Editing a nanobody against a TerB family protein

The surface covered by the binder was a largely helical patch near the C-terminal end of a TerB family tellurite resistance protein from Cytophagales. It mixed aromatic and aliphatic side chains with charged and polar ones. The binder was a nanobody, and the target sequence may represent a single domain of the full protein.

Target: MGWINTLFTNRSEKEHINKLVIIAHYEHIIDQEDILLLKQEIGYISLENKMVEVDKIRKNLPKTARERFNLVFFLVNSLMANGALSDRKEGIVARLLQVLDLSKEKAKELTSFLKLNIRNGLSMEDSFSRLGYLLEPSVYA

Starting nanobody: QVQLQESGGGLVQAGGSLRLSCAASGSISSIIFAGWYRQAPGKQREFVAISARSGTNYAGSVKGRFTISRDNAKNTVYLQMNSLEPEDTAVYYCNVTDSEEMYWGQGTQVTVSA

A model of the two together, with the target as the first chain:
């Protein structure tokens, strides 16, 4: 149900993923080899503009736990479109999630269980019900 | 291999209660997530309840009426269903996730008569 409400945000999700990659690269969280792998896997990654105002880009990232979760789900689902999420790709995703203010431990946990959920056909809504606490602890209050 | 077996389903009058059990057998490591899903005829499977390390969560339609619990020593998951309504009629599926994989039960029928 929440998934359907985002029908017209697909372009927005791709733009936000690009923002994550730009910020992560500028902050040396991922390297050029990581970016090339992402471009190979999900062809909408574009860093054509060399200099961007990282602080401005960061302010425009999704702010709510739900929006941040939807973004991460979209990213992992995109990377799994052609098969399993390799350990290398899983590691890259976990590092990207630190841009969304997740600790290393939470980022690894979220990425690992999203992989399992998507592999087993769980929807974005089902996945949020299981894992949303990693972004908003009150989900389980 | 891991197998999940649900039990405790059946026919009950509206307002009544049932307690579902789901026993996990086989080579299962520590359970991380335990949950219940349900599917009514002609509908998609829907989330009912989840028990995670940090707590529990429920679908809005069952909150306050259903309680998920588990006994990790017995690898068993429970769903206490109170104040049952005809709209709760469905096949109920147990779902268990360890660090390696996700497992599903075969389902148990719950029928709530008006």
């Amino acid at each position: 149900m929440g998934w359907i409400n985002t029908l017209f945000t697909n372009r927005s999700e791709k733009e936000h993923i690009n923002k994550l990659v730009i910020i992560a690269h500028y902050e040396h969280i991922i390297d050029q080899e990581d970016i090339l792998l992402l471009k190979q896997e999900i062809g909408y990654i574009s860093l054509e503009n060399k200099m961007v105002e990282v602080d401005k880009i960061r302010k425009n990232l999704p702010k709510t736990a739900r929006e941040r979760f939807n973004l991460v789900f979209f990213l992992v689902n995109s990377l799994m479109a052609n098969g399993a999420l390799s350990d290398r790709k899983e590691g890259i995703v976990a590092r990207l999630l630190q841009v969304l203010d997740l600790s290393k431990e939470k980022a690894k946990e979220l990425t690992s269980f999203l992989k399992l959920n998507i592999r087993n056909g769980l929807s974005m809504e089902d996945s949020f019900s299981r894992l949303g606490y990693l972004l908003e602890p009150s989900v389980y209050a | 291999q891991v197998q999940l077996q649900e039990s405790g389903g059946g026919l009950v009058q509206a307002g009544g209660s049932l307690r579902l059990s789901c026993a996990a057998s086989g080579s299962i490591s520590s359970i991380i997530f335990a949950g219940w899903y349900r599917q009514a005829p002609g509908k998609q499977r829907e989330f009912v309840a989840i028990s995670a390390r940090s707590g529990t969560n429920y679908a809005g339609s069952v909150k306050g009426r259903f309680t998920i619990s588990r006994d990790n020593a017995k690898n068993t998951v429970y769903l206490q269903m109170n104040s049952l309504e005809p709209e709760d009629t469905a096949v109920y599926y147990c779902n268990v996730t360890d660090s390696e994989e996700m497992y599903w039960g075969q389902g148990t029928q719950v029928t709530v008569s008006a």

Every structure described here, and every gain, loss or tie, was an estimate from computation and not a measurement. Residues are numbered sequentially along each chain, without an antibody numbering scheme.

In the starting model, the nanobody's CDR1 loop laid Ile32 and Phe33 against target Phe113. Binder Tyr37, Asn95 and Thr97 hydrogen-bonded to target Arg130, while Phe33 and Ile50 lay against it. Salt bridges joined binder Arg53 to target Glu109 and binder Glu101 to target Arg119. Each round edited the running best, which at first was this design.

Round 1 put methionine in place of Arg53 in CDR2, and the variant was expected to bind about as strongly as the running best. The salt bridge to target Glu109 disappeared, and the methionine settled against target Tyr133. A flexible, nonpolar side chain suits an aromatic neighbor, so the new packing may have offset the lost charge pair. The running best stayed as it was.

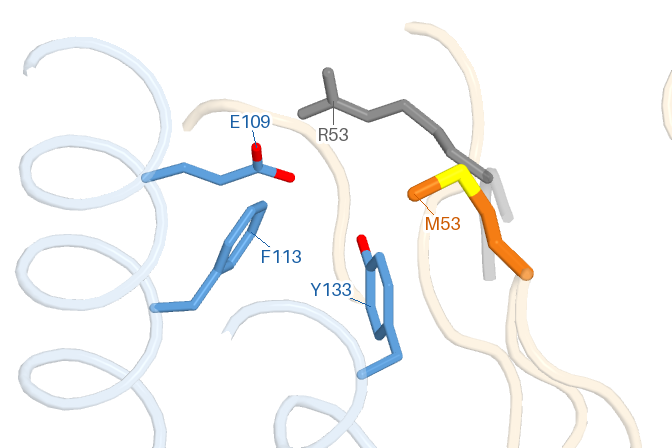
Methionine in place of Arg53 near target Glu109, Phe113 and Tyr133, with the old side chain gray, the new one orange and target residues blue. In every panel, a dashed line is a polar contact in that particular model; only those that persist from model to model count as bonds in the text.

Round 2 combined tyrosine in place of Phe33 in CDR1 with valine in place of Asp98 and aspartate in place of Ser99 in CDR3. The result was expected to be a much weaker binder. Phe33 had nestled among target Phe113, Arg130 and Leu131, whereas Asp98 only grazed Phe113 and Leu116, and Ser99 had no consistent partner. The variant could not be placed reliably on the target. An added hydroxyl might have fitted poorly among the ring's neighbors, but the edits could not be judged separately.

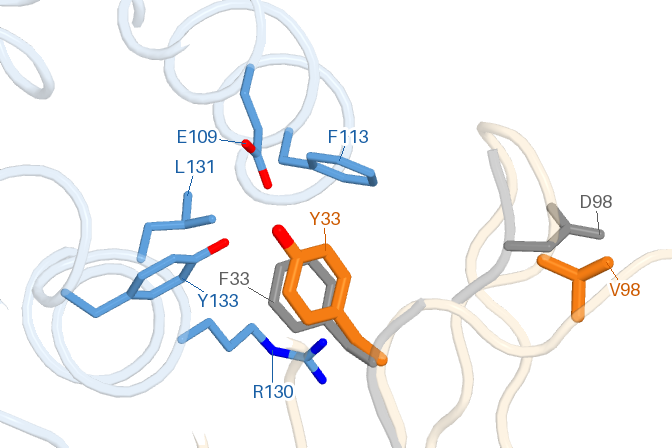
Tyrosine in place of Phe33 and valine in place of Asp98, laid onto the earlier pose, with target Glu109, Phe113, Arg130, Leu131 and Tyr133.

With methionine in place of Glu101 in CDR3, round 3 gave what was expected to be a far weaker binder. The glutamate had paired with target Arg119, and no dependable binding position emerged without it. Methionine has similar reach but no charge, which suggested that the salt bridge helped anchor the loop.

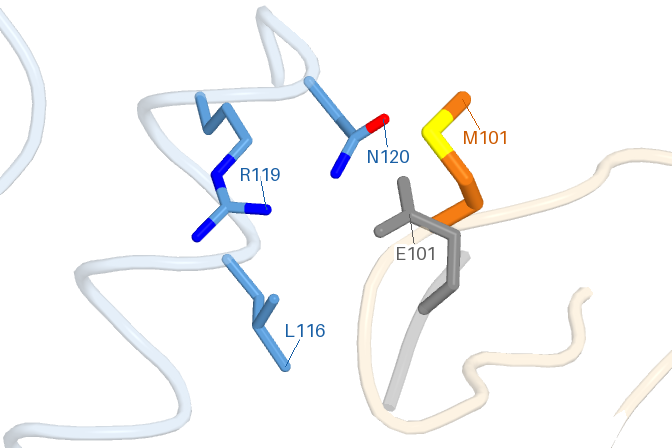
Methionine in place of Glu101, with target Leu116, Arg119 and Asn120.

Round 4 tried phenylalanine in place of Asn95, at the base of CDR3, and a weaker binder was expected. The asparagine had hydrogen-bonded to target Arg130. A phenyl ring cannot take over that bond and needs more room, either of which could explain why the variant's placement was uncertain.

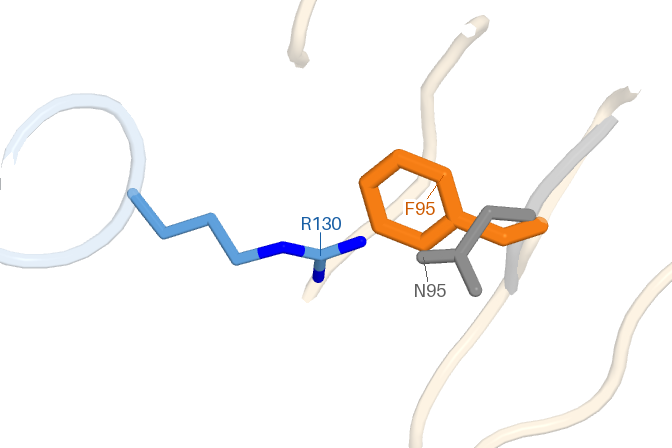
Phenylalanine in place of Asn95, laid onto the earlier pose beside target Arg130.

Proline in place of Asn95, in round 5, was expected to make a much weaker binder. Again the side chain could not hydrogen-bond to target Arg130, and again the model found no convincing arrangement. Proline also restricts the backbone and lacks an amide hydrogen, so it may have disturbed the strand leading into CDR3.

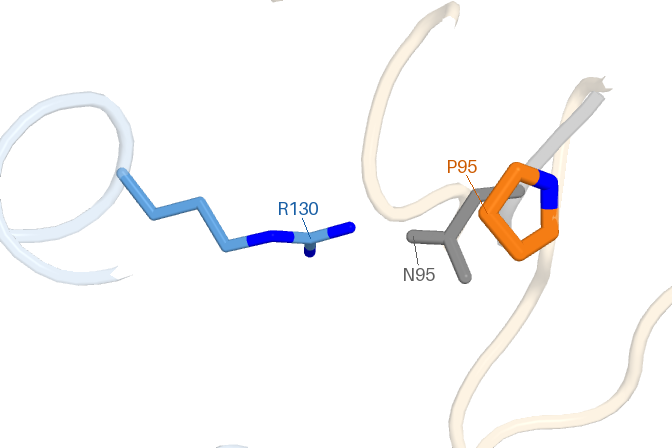
Proline in place of Asn95, laid onto the earlier pose beside target Arg130.

In round 6, isoleucine in place of Met102 in CDR3 produced a design expected to be a weaker binder. Methionine had rested on target Asn117, Asn120 and Leu122. Isoleucine kept both asparagines and picked up Leu116 but lost Leu122, while binder Phe33 gained contact with target Tyr133. The shorter, branched side chain apparently fitted this site less well than the long, pliable one.

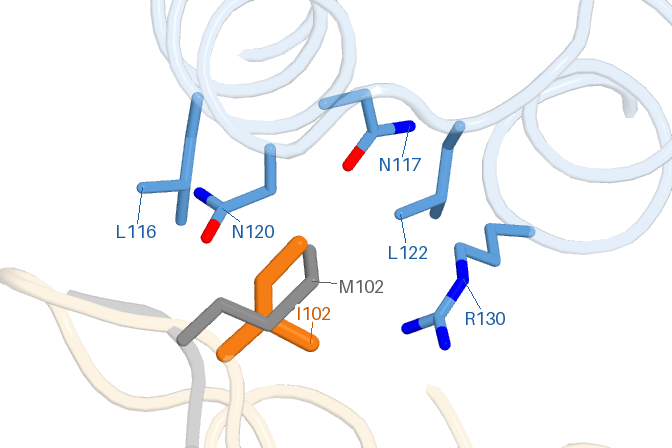
Isoleucine in place of Met102, with target Leu116, Asn117, Asn120, Leu122 and Arg130.

Round 7 placed asparagine in place of Arg53, and this variant was expected to be a weaker binder. It gave up the salt bridge to target Glu109 and had no trustworthy position on the target. Loss of charge alone was an unlikely cause, since methionine had been tolerated. Perhaps asparagine supplied no compensating contact.

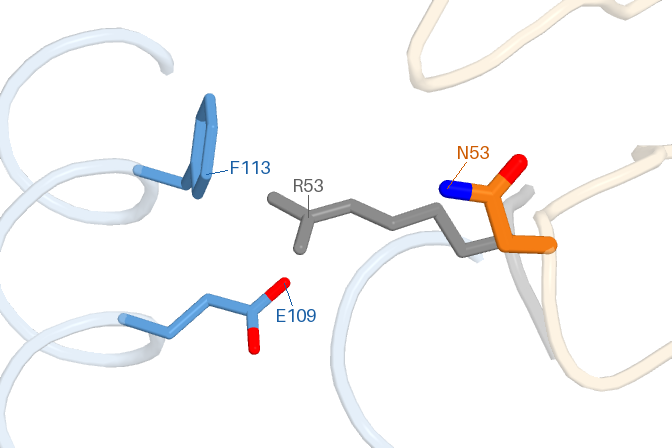
Asparagine in place of Arg53, with target Glu109 and Phe113.

The edits of round 8 were tyrosine in place of Ala52 in CDR2, and serine in place of Thr97 and proline in place of Ser99 in CDR3. A far weaker binder was expected. Ala52 had touched target Tyr140, Thr97 had leaned on Phe113 and hydrogen-bonded to Arg130, and Ser99 had made no lasting contact. No reliable complex emerged. Crowding by the tyrosine or stiffening by the proline was plausible, but no single edit could be blamed.

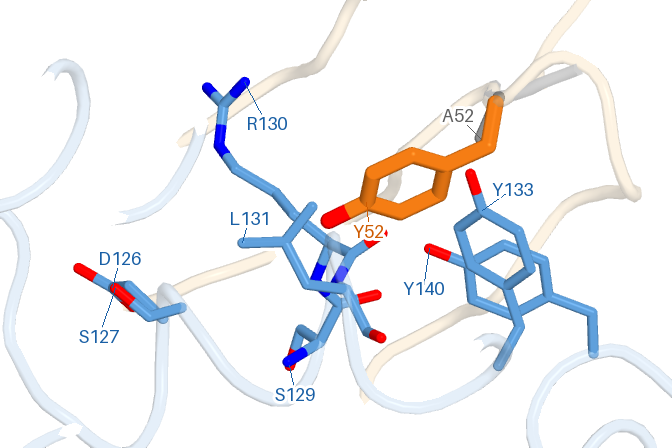
Tyrosine in place of Ala52, laid onto the earlier pose, with target Asp126, Ser127, Ser129, Arg130, Leu131, Tyr133 and Tyr140.

Round 9 introduced glutamine in place of Glu101, giving a variant expected to be a much weaker binder. Glutamine keeps nearly the shape of glutamate but cannot form the salt bridge to target Arg119, and the binding position became uncertain. Together with the methionine result, this pointed to the negative charge as the feature that mattered.

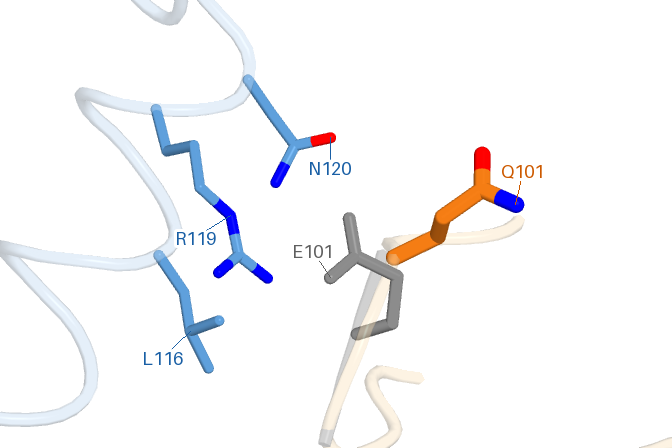
Glutamine in place of Glu101, with target Leu116, Arg119 and Asn120.

Glutamine in place of Asp98, in round 10, was expected to yield a far weaker binder. The aspartate had only brushed target Phe113 and Leu116, yet the variant could not be positioned with confidence. Those contacts did not explain the loss. Asp98 may have helped shape CDR3.

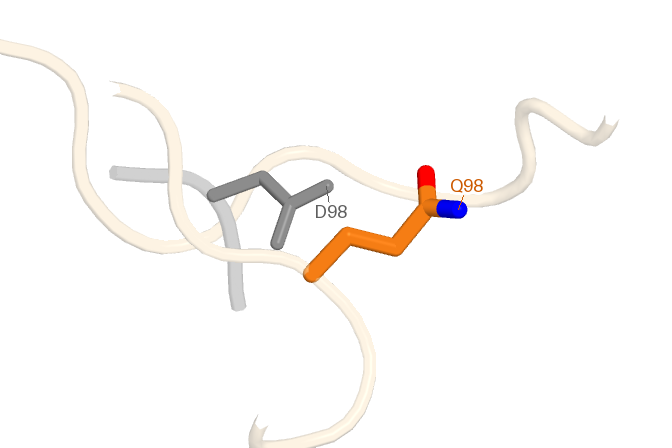
Glutamine in place of Asp98, with no target residue close enough to be drawn.

Round 11 brought together lysine in place of Ile32, serine in place of Arg53 and aspartate in place of Glu100. This design was expected to be a stronger binder, and it became the running best. The nanobody shifted on the target. Ile32 had lain on target Phe113, but Lys32 merely skimmed Ser112. Ser53 exchanged the salt bridge for hydrogen bonds to target Glu109, including one involving backbone. Asp100 made a backbone hydrogen bond to target Arg119, where Glu100 had only brushed Leu116.

Elsewhere, binder Tyr37 gained a hydrogen bond to target Asp126 and packing against Arg130, and Phe33 moved from Arg130 toward Glu109. Binder Ser54 lost its packing on target Tyr133, and Asn95 its bond to Arg130. Shorter side chains may have let the loops sit closer, but the credit belonged to the edits as a group, and all three were carried forward.

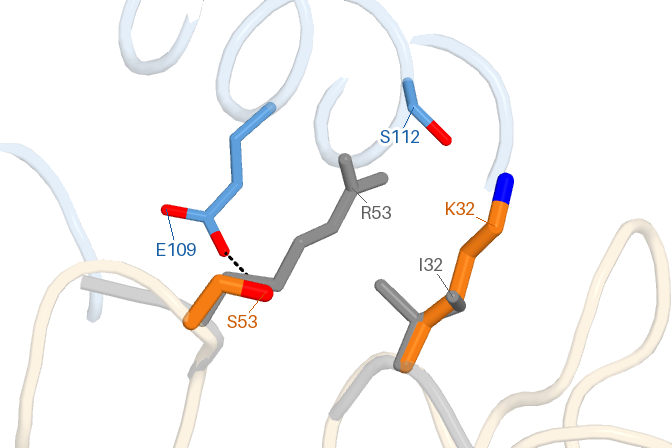
Serine in place of Arg53 and lysine in place of Ile32, with the old binder laid onto the new pose near target Glu109 and Ser112.

Round 12 put arginine in place of Ser99, and the variant was expected to be a much weaker binder than the new running best. The serine had been only lightly in touch with target Leu116, which did not account for the loss of a reliable placement. A long, positive side chain may have been unwelcome near target Lys115 and Arg119.

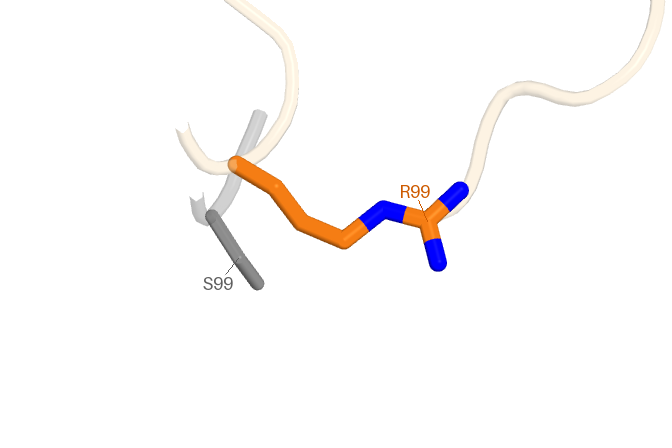
Arginine in place of Ser99, with no target residue close enough to be drawn.

For round 13, asparagine in place of Phe33 gave an expected binder that was far weaker. The ring now lay against target Glu109, Phe113 and Leu131. A small polar amide could hardly cover that largely nonpolar area, which probably explained why no convincing complex was found.

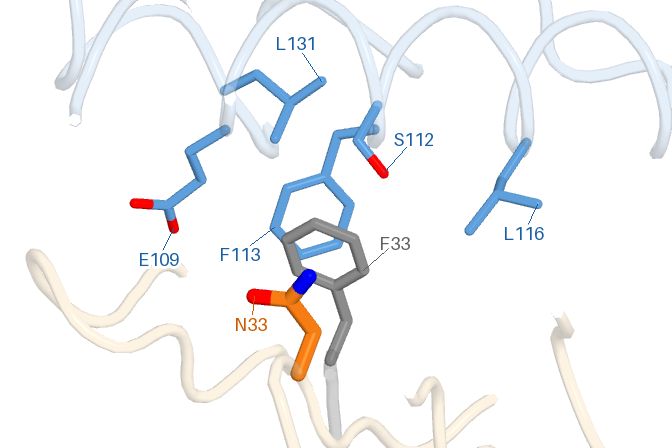
Asparagine in place of Phe33, with target Glu109, Ser112, Phe113, Leu116 and Leu131.

Round 14 combined arginine in place of Lys32, arginine in place of Ser53 and valine in place of Thr97. The combination was expected to be a much weaker binder. Lys32 had been marginal, Ser53 had hydrogen-bonded to target Glu109, and Thr97 had by now come to rest on target Leu116. The variant's position was unresolved. Arginine may no longer have fitted at 53 after the shift, or the loss of the hydroxyl at 97 may have mattered, but the effects were inseparable.

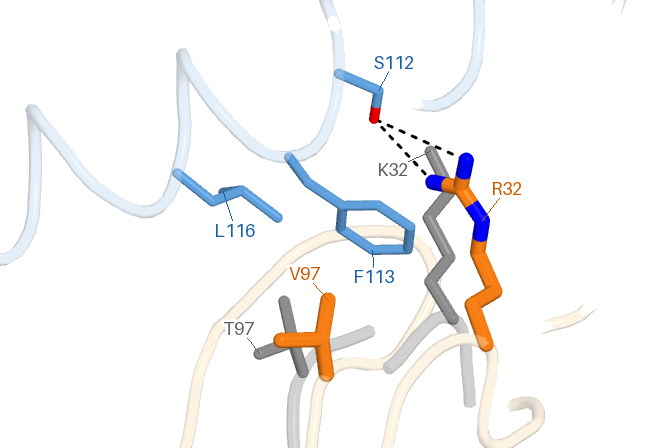
Valine in place of Thr97 and arginine in place of Lys32, with target Ser112, Phe113 and Leu116.

Serine in place of Thr97, the sole edit of round 15, was expected to give a stronger binder and was carried forward in a new running best. Serine made only slight contact with target Leu116, where threonine had pressed against it. Binder Phe33 and Met102 now reached that leucine, and Ser99 gained a backbone hydrogen bond to target Lys115, although Ser53 kept only its backbone bond to Glu109. Removing a methyl group seemed to make room for the neighbors. The same edit had appeared in round 8, where its companions or the earlier binding position may have hidden any benefit.

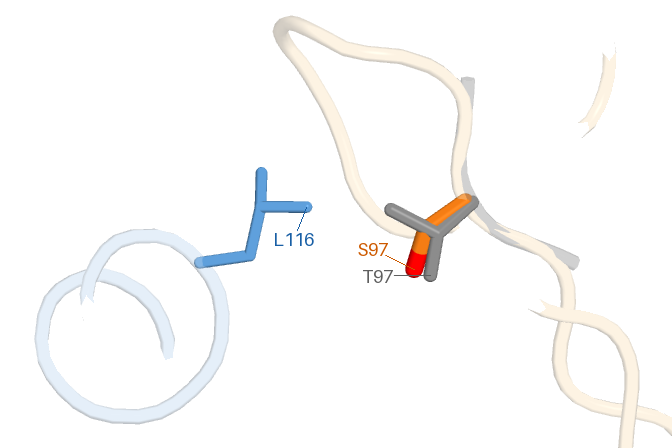
Serine in place of Thr97, beside target Leu116.

In round 16, leucine in place of Phe33 was expected to leave a far weaker binder. Phenylalanine had covered target Glu109, Phe113 and Leu116, whereas leucine met Phe113, Arg130 and Tyr133 as the nanobody shifted. Binder Tyr37 lost its hydrogen bonds to target Asp126 and Arg130, and Phe47 came away from Arg130. A new salt bridge from binder Arg45 to target Asp126 did not compensate, nor did packing of binder Lys32 on Phe113 and Ala52 on Tyr133. Nonpolar character was apparently insufficient without the broad, flat ring.

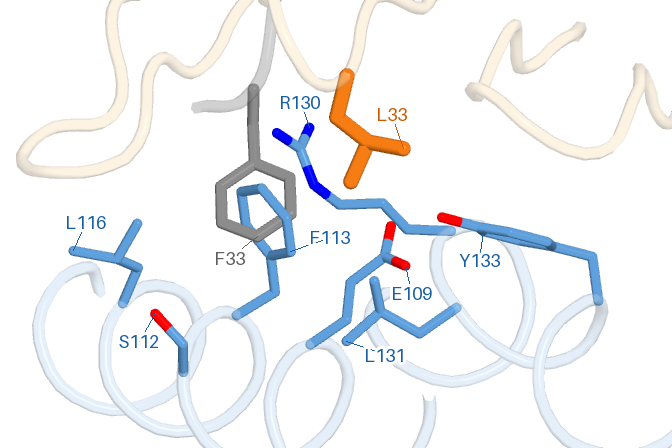
Leucine in place of Phe33, with target Glu109, Ser112, Phe113, Leu116, Arg130, Leu131 and Tyr133.

The best design overall came from round 15 and carried Lys32, Ser53, Ser97 and Asp100. It was expected to be a much stronger binder than the starting nanobody, although its modelled interface was only moderately certain.

Final nanobody: QVQLQESGGGLVQAGGSLRLSCAASGSISSIKFAGWYRQAPGKQREFVAISASSGTNYAGSVKGRFTISRDNAKNTVYLQMNSLEPEDTAVYYCNVSDSDEMYWGQGTQVTVSA

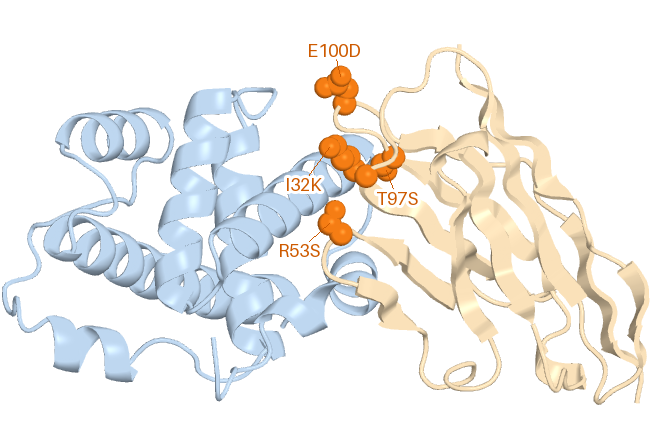
The final complex, with the target pale blue, the binder pale orange and the side chains that differ from the start shown as orange spheres.

Against this target, the predictions favored phenylalanine at binder position 33, over target Phe113 and Leu116, and a flexible methionine at 102, reaching Leu122. They favored a small serine at 97 and, as a group, Lys32, Ser53 and Asp100. In the final model, binder Ser53 and Ser54 hydrogen-bonded to target Glu109, and Ser99 and Asp100 made backbone hydrogen bonds to Lys115 and Arg119. Binder Tyr37, Phe47, Ile50 and Asn57 surrounded target Arg130, though none of them was varied.

The predictions also favored keeping Asn95, Asp98 and the negative charge of Glu101, with the caution that these were tested only before the nanobody shifted and were not among the main final contacts. The edits they argued against were a smaller side chain at 33, a ring or proline at 95, a neutral residue at 101, isoleucine at 102, asparagine at 53, and longer side chains at 98 and 99, even where the original residue hardly met the target.